# Editing a nanobody against methionine–tRNA ligase

The starting design was a 112-residue nanobody that sat against methionine–tRNA ligase using its N-terminus and two loops, CDR1 and CDR3. The structures were modeled, and every binding outcome is a prediction drawn from them rather than a measurement.

Target sequence: MEEKALIGIEDFLKVDLRVAKVLSAERVEGSEKLLKLTLSLGDEERTVVAGIAKYYTPEELVGKKIVIVANLKPRKIFGIESQGMILAASDGENLSVIVPDRDVKEGAKLS

Starting nanobody: EVQLVESGGGLVQAGGSLRLSCVASGIDIGDEKMAWYRQPPGNERDWVATIAGSITSYADSVKGRFTVSRDNAKNTLYLQMNSLEPEDTATYYCWDFYIIIWGQGTLVTVSS

This is the structural model for those sequences.
Amino acid sequence: MEEKALIGIEDFLKVDLRVAKVLSAERVEGSEKLLKLTLSLGDEERTVVAGIAKYYTPEELVGKKIVIVANLKPRKIFGIESQGMILAASDGENLSVIVPDRDVKEGAKLS
Amino acid sequence: EVQLVESGGGLVQAGGSLRLSCVASGIDIGDEKMAWYRQPPGNERDWVATIAGSITSYADSVKGRFTVSRDNAKNTLYLQMNSLEPEDTATYYCWDFYIIIWGQGTLVTVSS
């Protein structure tokens, strides 16, 4: 019988989770899968690329506050430098971005 | 276009082996977190294996029989499947956690 591995709080503390406001979103030219998001953390802006175009239109994302991992190494995706990763829940068929239940300022930390 | 393309599936007898490939284009897989999932006929997608950097992990049902690896020069993720059982019959998908994309899948059928 196998159990999930447990982590200590110190492992969780390595991950910088932040609320980011979507300032703009656009489809990536040449791709039907990718959206390019410009996000505000309040004191800085980020570009993040994510394969969520099948699930979200750019219009429904603008103005939304979503959760990102803010301390990942940048990754080049389809020629674009992506400076973070959005959090989404997926069950294989459905996908949902993760948002604060109540309004909080952009840049807010998660714990 | 960003794509993950699985291949290497097919019909194999129980006890046999297959190696699946997932070729990425439009992104470099590097040391990024990637996974294999499988969807048995009529069932939900189940996690199989994850690789992040050099660290690998496996579902209990495949531990000791399956090995995930990658070749960055070929931008390819692999799943070596040994000692296959009929319950391993499924469509196998690769997954990139960072940009949240799936491949199209490759079917593995294990006959008894």
């Amino acid at each position: 019988m196998e159990e999930k591995a447990l982590i200590g709080i110190e492992d969780f503390l390595k991950v910088d989770l932040r609320v980011a406001k979507v300032l703009s979103a656009e489809r990536v030219e040449g791709s039907e899968k990718l959206l390019k998001l410009t996000l505000s953390l309040g004191d800085e802006e980020r570009t993040v690329v994510a394969g969520i175009a099948k699930y979200y239109t750019p219009e429904e994302l603008v103005g939304k506050k979503i959760v990102i991992v803010a301390n990942l190494k940048p990754r080049k995706i389809f020629g674009i430098e992506s400076q973070g990763m959005i959090l989404a829940a997926s069950d294989g068929e459905n996908l949902s971005v993760i948002v604060p239940d109540r309004d909080v300022k952009e840049g807010a930390k998660l714990s | 276009e960003v794509q993950l393309v699985e291949s290497g599936g097919g019909l194999v007898q129980a006890g046999g082996s297959l190696r699946l490939s997932c070729v990425a284009s439009g992104i470099d897989i590097g040391d990024e977190k990637m996974a294999w999932y499988r969807q048995p006929p009529g069932n939900e997608r189940d996690w199989v294996a994850t690789i992040a950097g050099s660290i690998t992990s496996y579902a209990d049902s495949v531990k000791g029989r399956f090995t995930v690896s990658r070749d960055n020069a070929k931008n390819t993720l692999y799943l070596q499947m040994n000692s296959l059982e009929p319950e391993d019959t499924a469509t196998y998908y690769c997954w990139d956690f960072y940009i949240i994309i799936w491949g199209q899948g490759t079917l593995v059928t294990v006959s008894s």

Numbering runs sequentially along each chain, without an antibody scheme. The nanobody's Glu1 and Val2 lay against the target loop from Ser31 to Leu34. CDR1 followed the target's Arg75–Phe78 stretch, with backbone hydrogen bonds from Gly26 and Asp28 and side-chain contacts from Ile27 and Glu32. In CDR3, Asp96 formed a salt bridge with target Arg75, Tyr98 rested on target Leu72 and Met85, and Ile99 shared a backbone hydrogen bond with target Gly51.

Each variant was built on the baseline, the best design up to that point, and compared with it.

## I29D and Y98V

Pairing I29D in CDR1 with Y98V in CDR3 was predicted to leave binding about the same, so the baseline stayed. Binder residue 29 only grazed the target as either isoleucine or aspartate, and Val98 still reached target Leu72 and Met85. The tyrosine ring apparently added little in this pose, although the two edits could have offset each other.

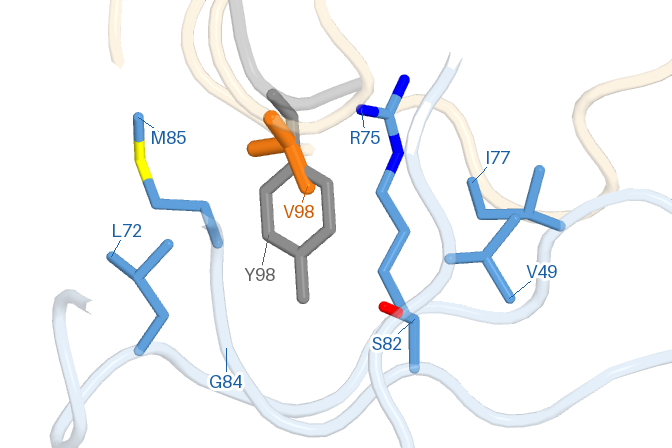
Y98V, with the old side chain in gray, the new one in orange, and target residues including Leu72, Arg75 and Met85 in blue. Dashes in these pictures mark polar contacts in a single prediction; the text goes by what most predictions agree on, which may be fewer bonds.

## E32R and Y98F

E32R with Y98F was expected to reduce affinity and was dropped. No reliable pose emerged, so there were no new contacts to read. Binder Glu32 had lain against target Arg75, which makes repulsion between two arginines plausible, but Tyr98 also lost its hydroxyl.

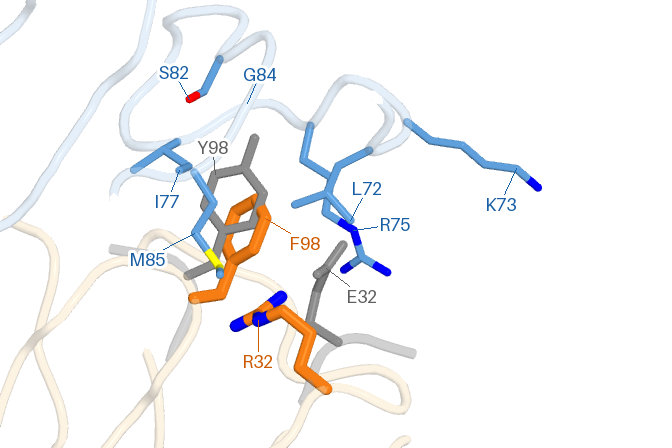
Y98F and E32R, with target Leu72, Lys73, Arg75 and Met85.

## Y98W and I99V

The CDR3 edits Y98W and I99V were predicted to improve binding, and both entered the baseline. Trp98 kept the contacts with target Leu72 and Met85, extended to Arg75 and Ile77, and hydrogen-bonded to Ser82 and the Gly84 backbone. Val99, like the isoleucine before it, bonded to target Gly51 and leaned on Ile77. The contacts suggest that a ring bearing a polar group suited this partly hydrophobic, partly polar patch, though neither edit was tested alone.

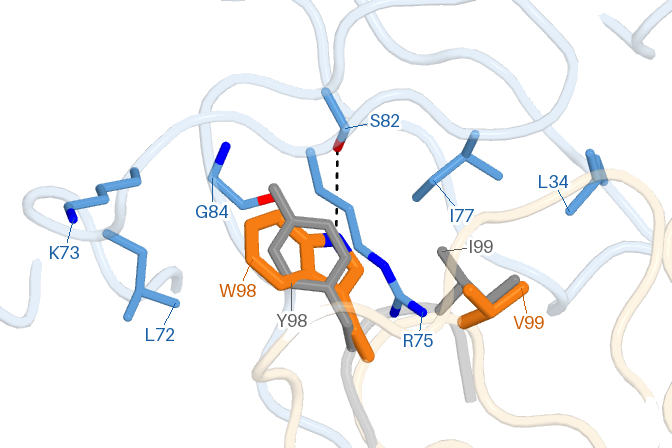
Y98W and I99V among target Leu72, Arg75, Ile77, Ser82 and Gly84.

## W98Y and I100R

Restoring tyrosine with W98Y while adding I100R was expected to enhance affinity, and this became the baseline. Tyr98 now covered most of the tryptophan's patch and hydrogen-bonded to target Ser82 and Gly84, which it had not done at the start. Binder Ile100 had rested on target Leu95, whereas Arg100 only brushed that area.

Elsewhere, salt bridges appeared from binder Asp31 to target Lys73 and from binder Glu32 to target Arg75, and binder Glu1 gained a backbone bond to target Gly30. The gain may have come from the whole interface settling differently, since the arginine's own contacts explained little.

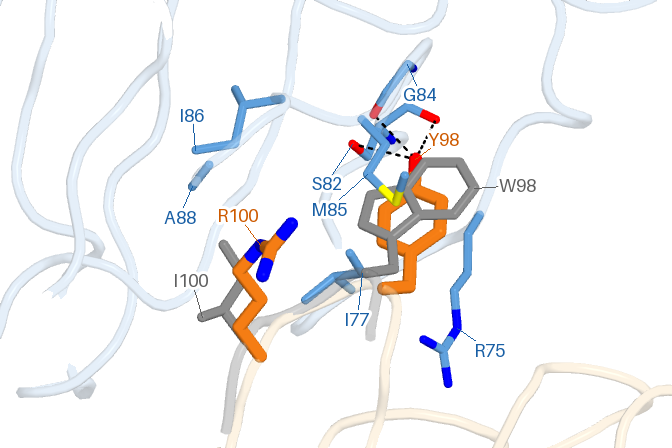
W98Y and I100R beside target Arg75, Ser82, Gly84, Ile86 and Ala88.

## D96Q and V99T

Together, D96Q and V99T were predicted to impair binding severely, and neither was kept. Neutral Gln96 lost the salt bridge to target Arg75 and found no stable partner, while Thr99 preserved the valine's contacts. In CDR1, Asp28 and Asp31 also lost their bonds to the target. The missing charge is the likelier cause, but placing a hydroxyl against hydrophobic target Ile77 may have contributed.

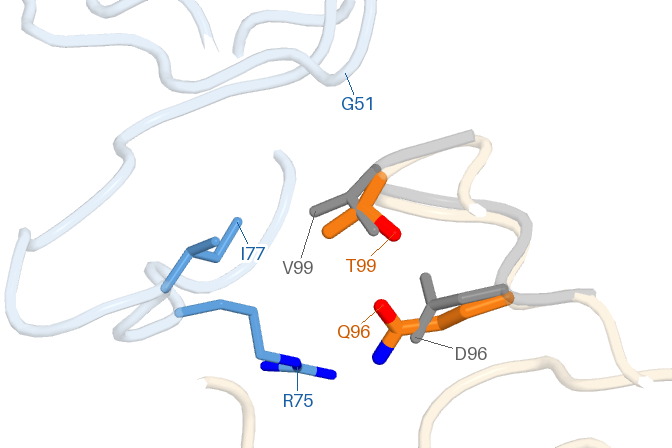
V99T and D96Q, with target Gly51, Arg75 and Ile77.

## D96E and Y98V

The variant carrying D96E and Y98V was expected to reduce affinity and was set aside. Glu96 maintained the salt bridge to target Arg75, but Val98 reached only target Leu72 and Met85, and the binder's Asp31 bridge disappeared. Valine may have cost more here than earlier because the tyrosine now had hydrogen bonds and broader packing to lose. The longer acid at 96 could also have mattered.

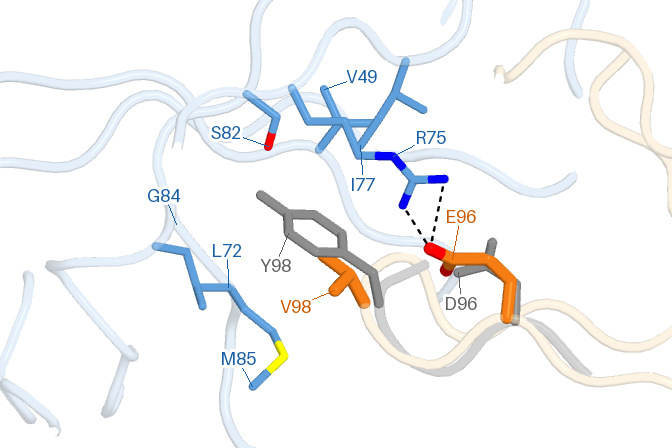
Y98V and D96E near target Leu72, Arg75, Ser82 and Met85.

## D31E

On its own, the CDR1 edit D31E was predicted to impair binding, so aspartate stayed. Asp31 had paired with target Lys73, whereas Glu31 made no lasting contact, and the bridge from binder Glu32 to target Arg75 went too. With the charge unchanged, the extra methylene presumably spoiled the local geometry.

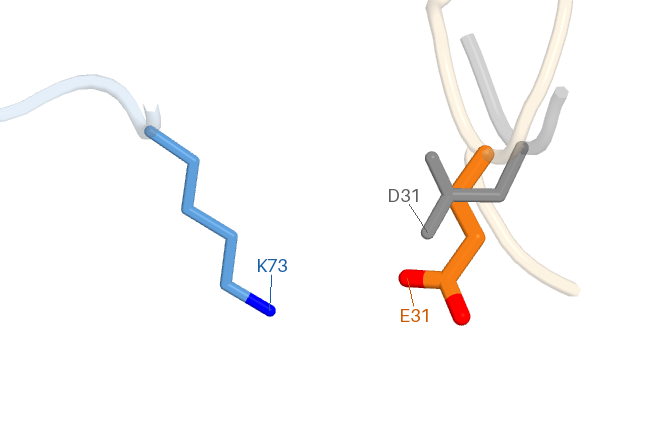
D31E beside target Lys73.

## Y98F and R100L

Combining Y98F with R100L was expected to reduce affinity, and the baseline held. Phe98 occupied the tyrosine's patch but had no hydroxyl to bond with target Ser82 and Gly84. Leu100 settled against target Ile52, Ile86 and Ala88, and new contacts formed around target Ser90, while the bonds to target Gly30 and Lys73 vanished. The added contacts seemingly did not repay the lost polar ones.

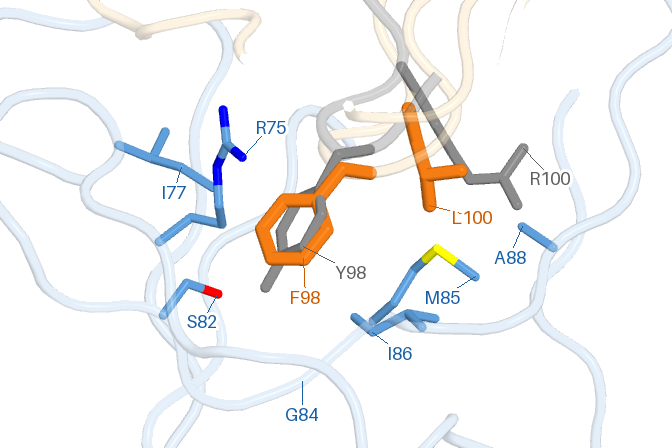
Y98F and R100L, with target Ser82, Gly84, Ile86 and Ala88.

## E32W

The single edit E32W in CDR1 was predicted to improve binding and was carried forward. Binder Glu32 had formed a salt bridge with target Arg75; Trp32 gave that up and lay against both Lys73 and Arg75. A broad aromatic face can cover the long aliphatic stems of these residues and interact favorably with their charges, which may explain the gain. Binder Asp96 still supplied a countercharge for the arginine.

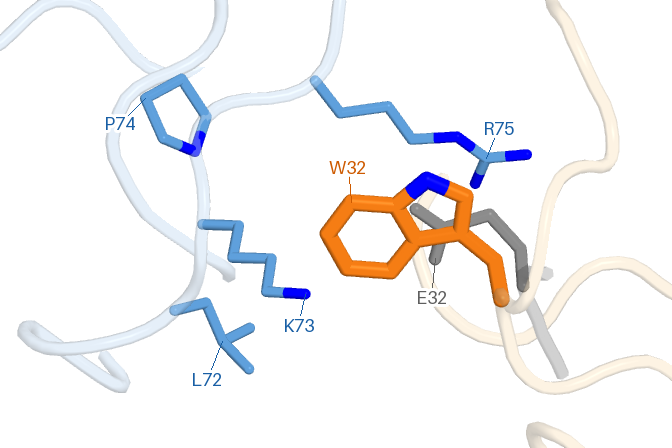
E32W alongside target Leu72, Lys73, Pro74 and Arg75.

## I27A and Y98I

I27A with Y98I was expected to reduce affinity sharply and was discarded. The nanobody could not be placed with confidence. Binder Ile27 and Tyr98 had both touched target Ile77, so shrinking them together may have removed support from both loops at once.

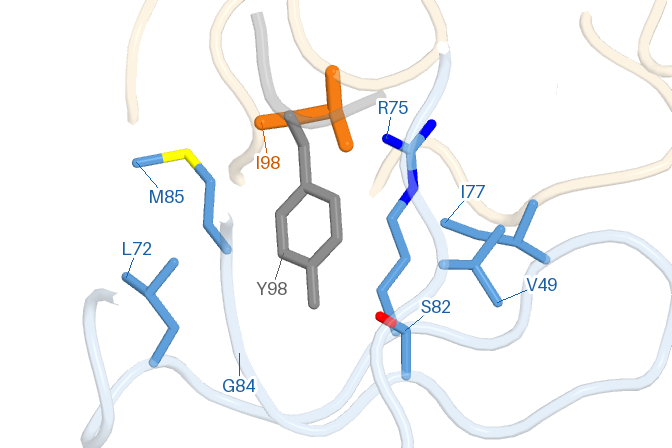
Y98I, with target Leu72, Ile77, Ser82 and Met85.

## I27V and I29W

Two CDR1 edits, I27V and I29W, were predicted to impair binding and were not retained. Val27 still met target Ile77, while Trp29 made no stable contact where isoleucine had skimmed target Arg75. The contacts changed too little to explain the loss clearly.

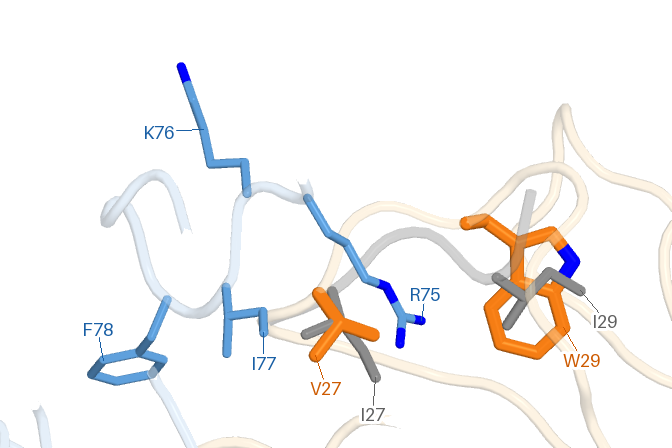
I27V and I29W along target Arg75, Lys76, Ile77 and Phe78.

## W32Q and R100N

W32Q plus R100N was expected to reduce affinity greatly, leaving the baseline in place. Gln32 kept contact with target Arg75 but lost Lys73. Binder Arg100 had by now come to rest on target Ala88, whereas Asn100 only grazed target Gly51 and Leu95. Losing the tryptophan probably mattered, given its earlier benefit alone, but its share cannot be separated from the arginine's.

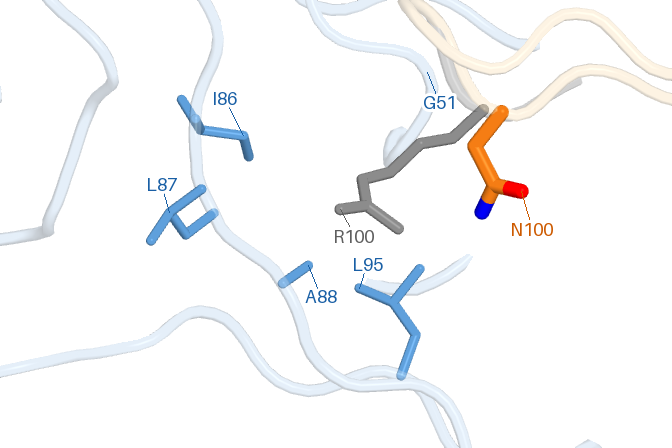
R100N near target Gly51, Ala88 and Leu95.

## G26M

Predicted binding was essentially unchanged by G26M in CDR1, and glycine remained. Met26 kept the backbone hydrogen bond to target Phe78 and added side-chain contact with it. Binder Ile27 and Trp32 gained contacts too, but the bond from binder Glu1 to target Gly30 was lost, perhaps canceling any benefit.

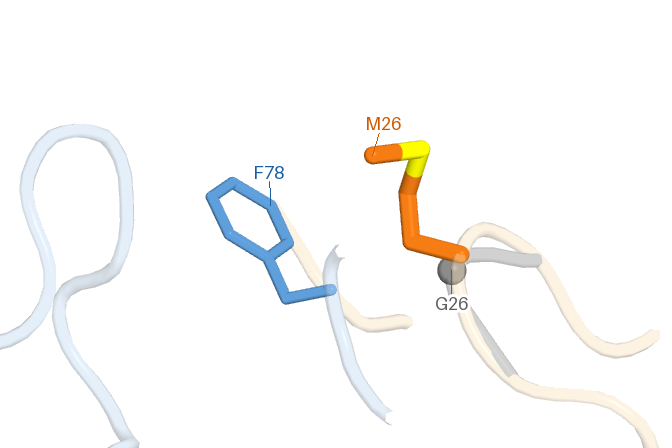
G26M beside target Phe78.

## G26L

G26L was expected to leave affinity much as it was, and it was not adopted. Leucine reproduced the gains and the loss seen with methionine, including the contact with target Phe78. This position seemed to contribute mainly through its backbone while leaving room for a hydrophobic side chain.

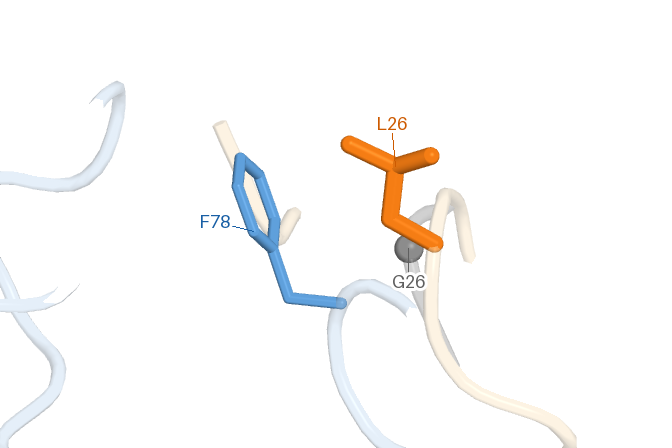
G26L beside target Phe78.

## I27P

I27P was predicted to impair binding severely, so isoleucine was retained. Ile27 had sat against target Ile77, but Pro27 made only glancing contact with target Arg75 through Ile77. Proline also restricts the backbone, and it may have strained the segment that carried CDR1's hydrogen bonds to the target.

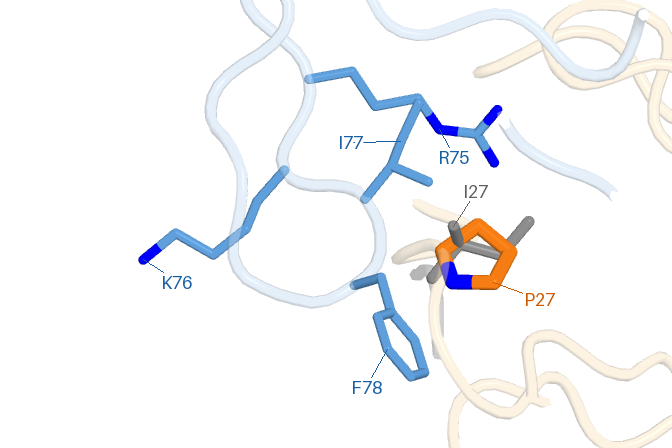
I27P, with target Arg75, Lys76, Ile77 and Phe78.

## K33Y

The CDR1 edit K33Y made no appreciable difference to predicted affinity, and the baseline stood. Binder Lys33 had been close to the like-charged target Lys4, whereas Tyr33 hydrogen-bonded to target Glu2. That exchange looked favorable, so the contacts did not account for the flat result.

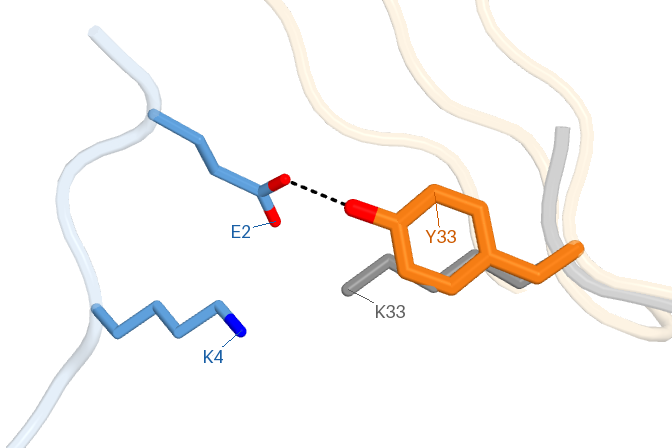
K33Y near target Glu2 and Lys4.

## The design with E32W, I99V and I100R

The best design overall was the baseline established by E32W: EVQLVESGGGLVQAGGSLRLSCVASGIDIGDWKMAWYRQPPGNERDWVATIAGSITSYADSVKGRFTVSRDNAKNTLYLQMNSLEPEDTATYYCWDFYVRIWGQGTLVTVSS

It differed from the start by E32W, I99V and I100R, with position 98 back at tyrosine. Together these edits were predicted to improve binding greatly, although confidence in the modeled interface was only moderate. In that model, binder Trp47, Thr50 and Ser57 also contacted the target's N-terminal end around Glu2.

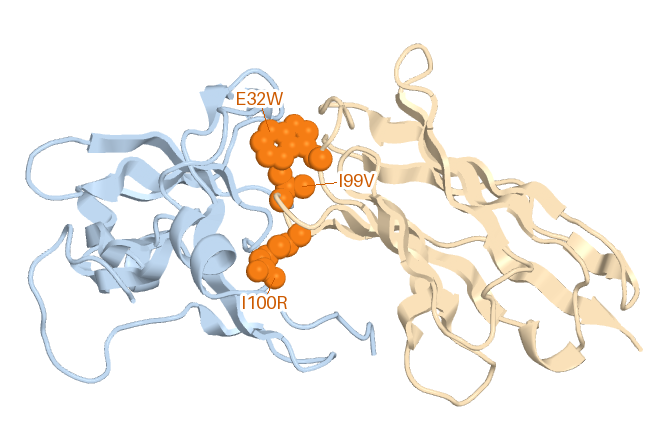
The whole final complex, with the target in pale blue, the binder in pale orange, and the side chains changed by E32W, I99V and I100R as orange spheres.

## What this target wants from a binder

The predictions favored a binder that surrounds target Arg75 and Ile77. In CDR3, that meant an acid at 96, with aspartate the best supported, and an aromatic residue at 98 able to hydrogen-bond to target Ser82 and Gly84, as tyrosine and tryptophan did. Valine at 99 and arginine at 100 accompanied gains, though neither was isolated. In CDR1, the predictions favored tryptophan at 32 across target Lys73 and Arg75, and isoleucine at 27 against target Ile77. Aspartate was preferred to glutamate at 31, although its salt bridge was absent from the final model.

The predictions argued against proline at binder position 27 and, from paired edits only, against shrinking 27, neutralizing 96, placing arginine or glutamine at 32, or stripping 98 of established hydrogen bonds. Binder positions 26 and 33 tolerated the changes tried, but their new contacts brought no predicted gain in affinity.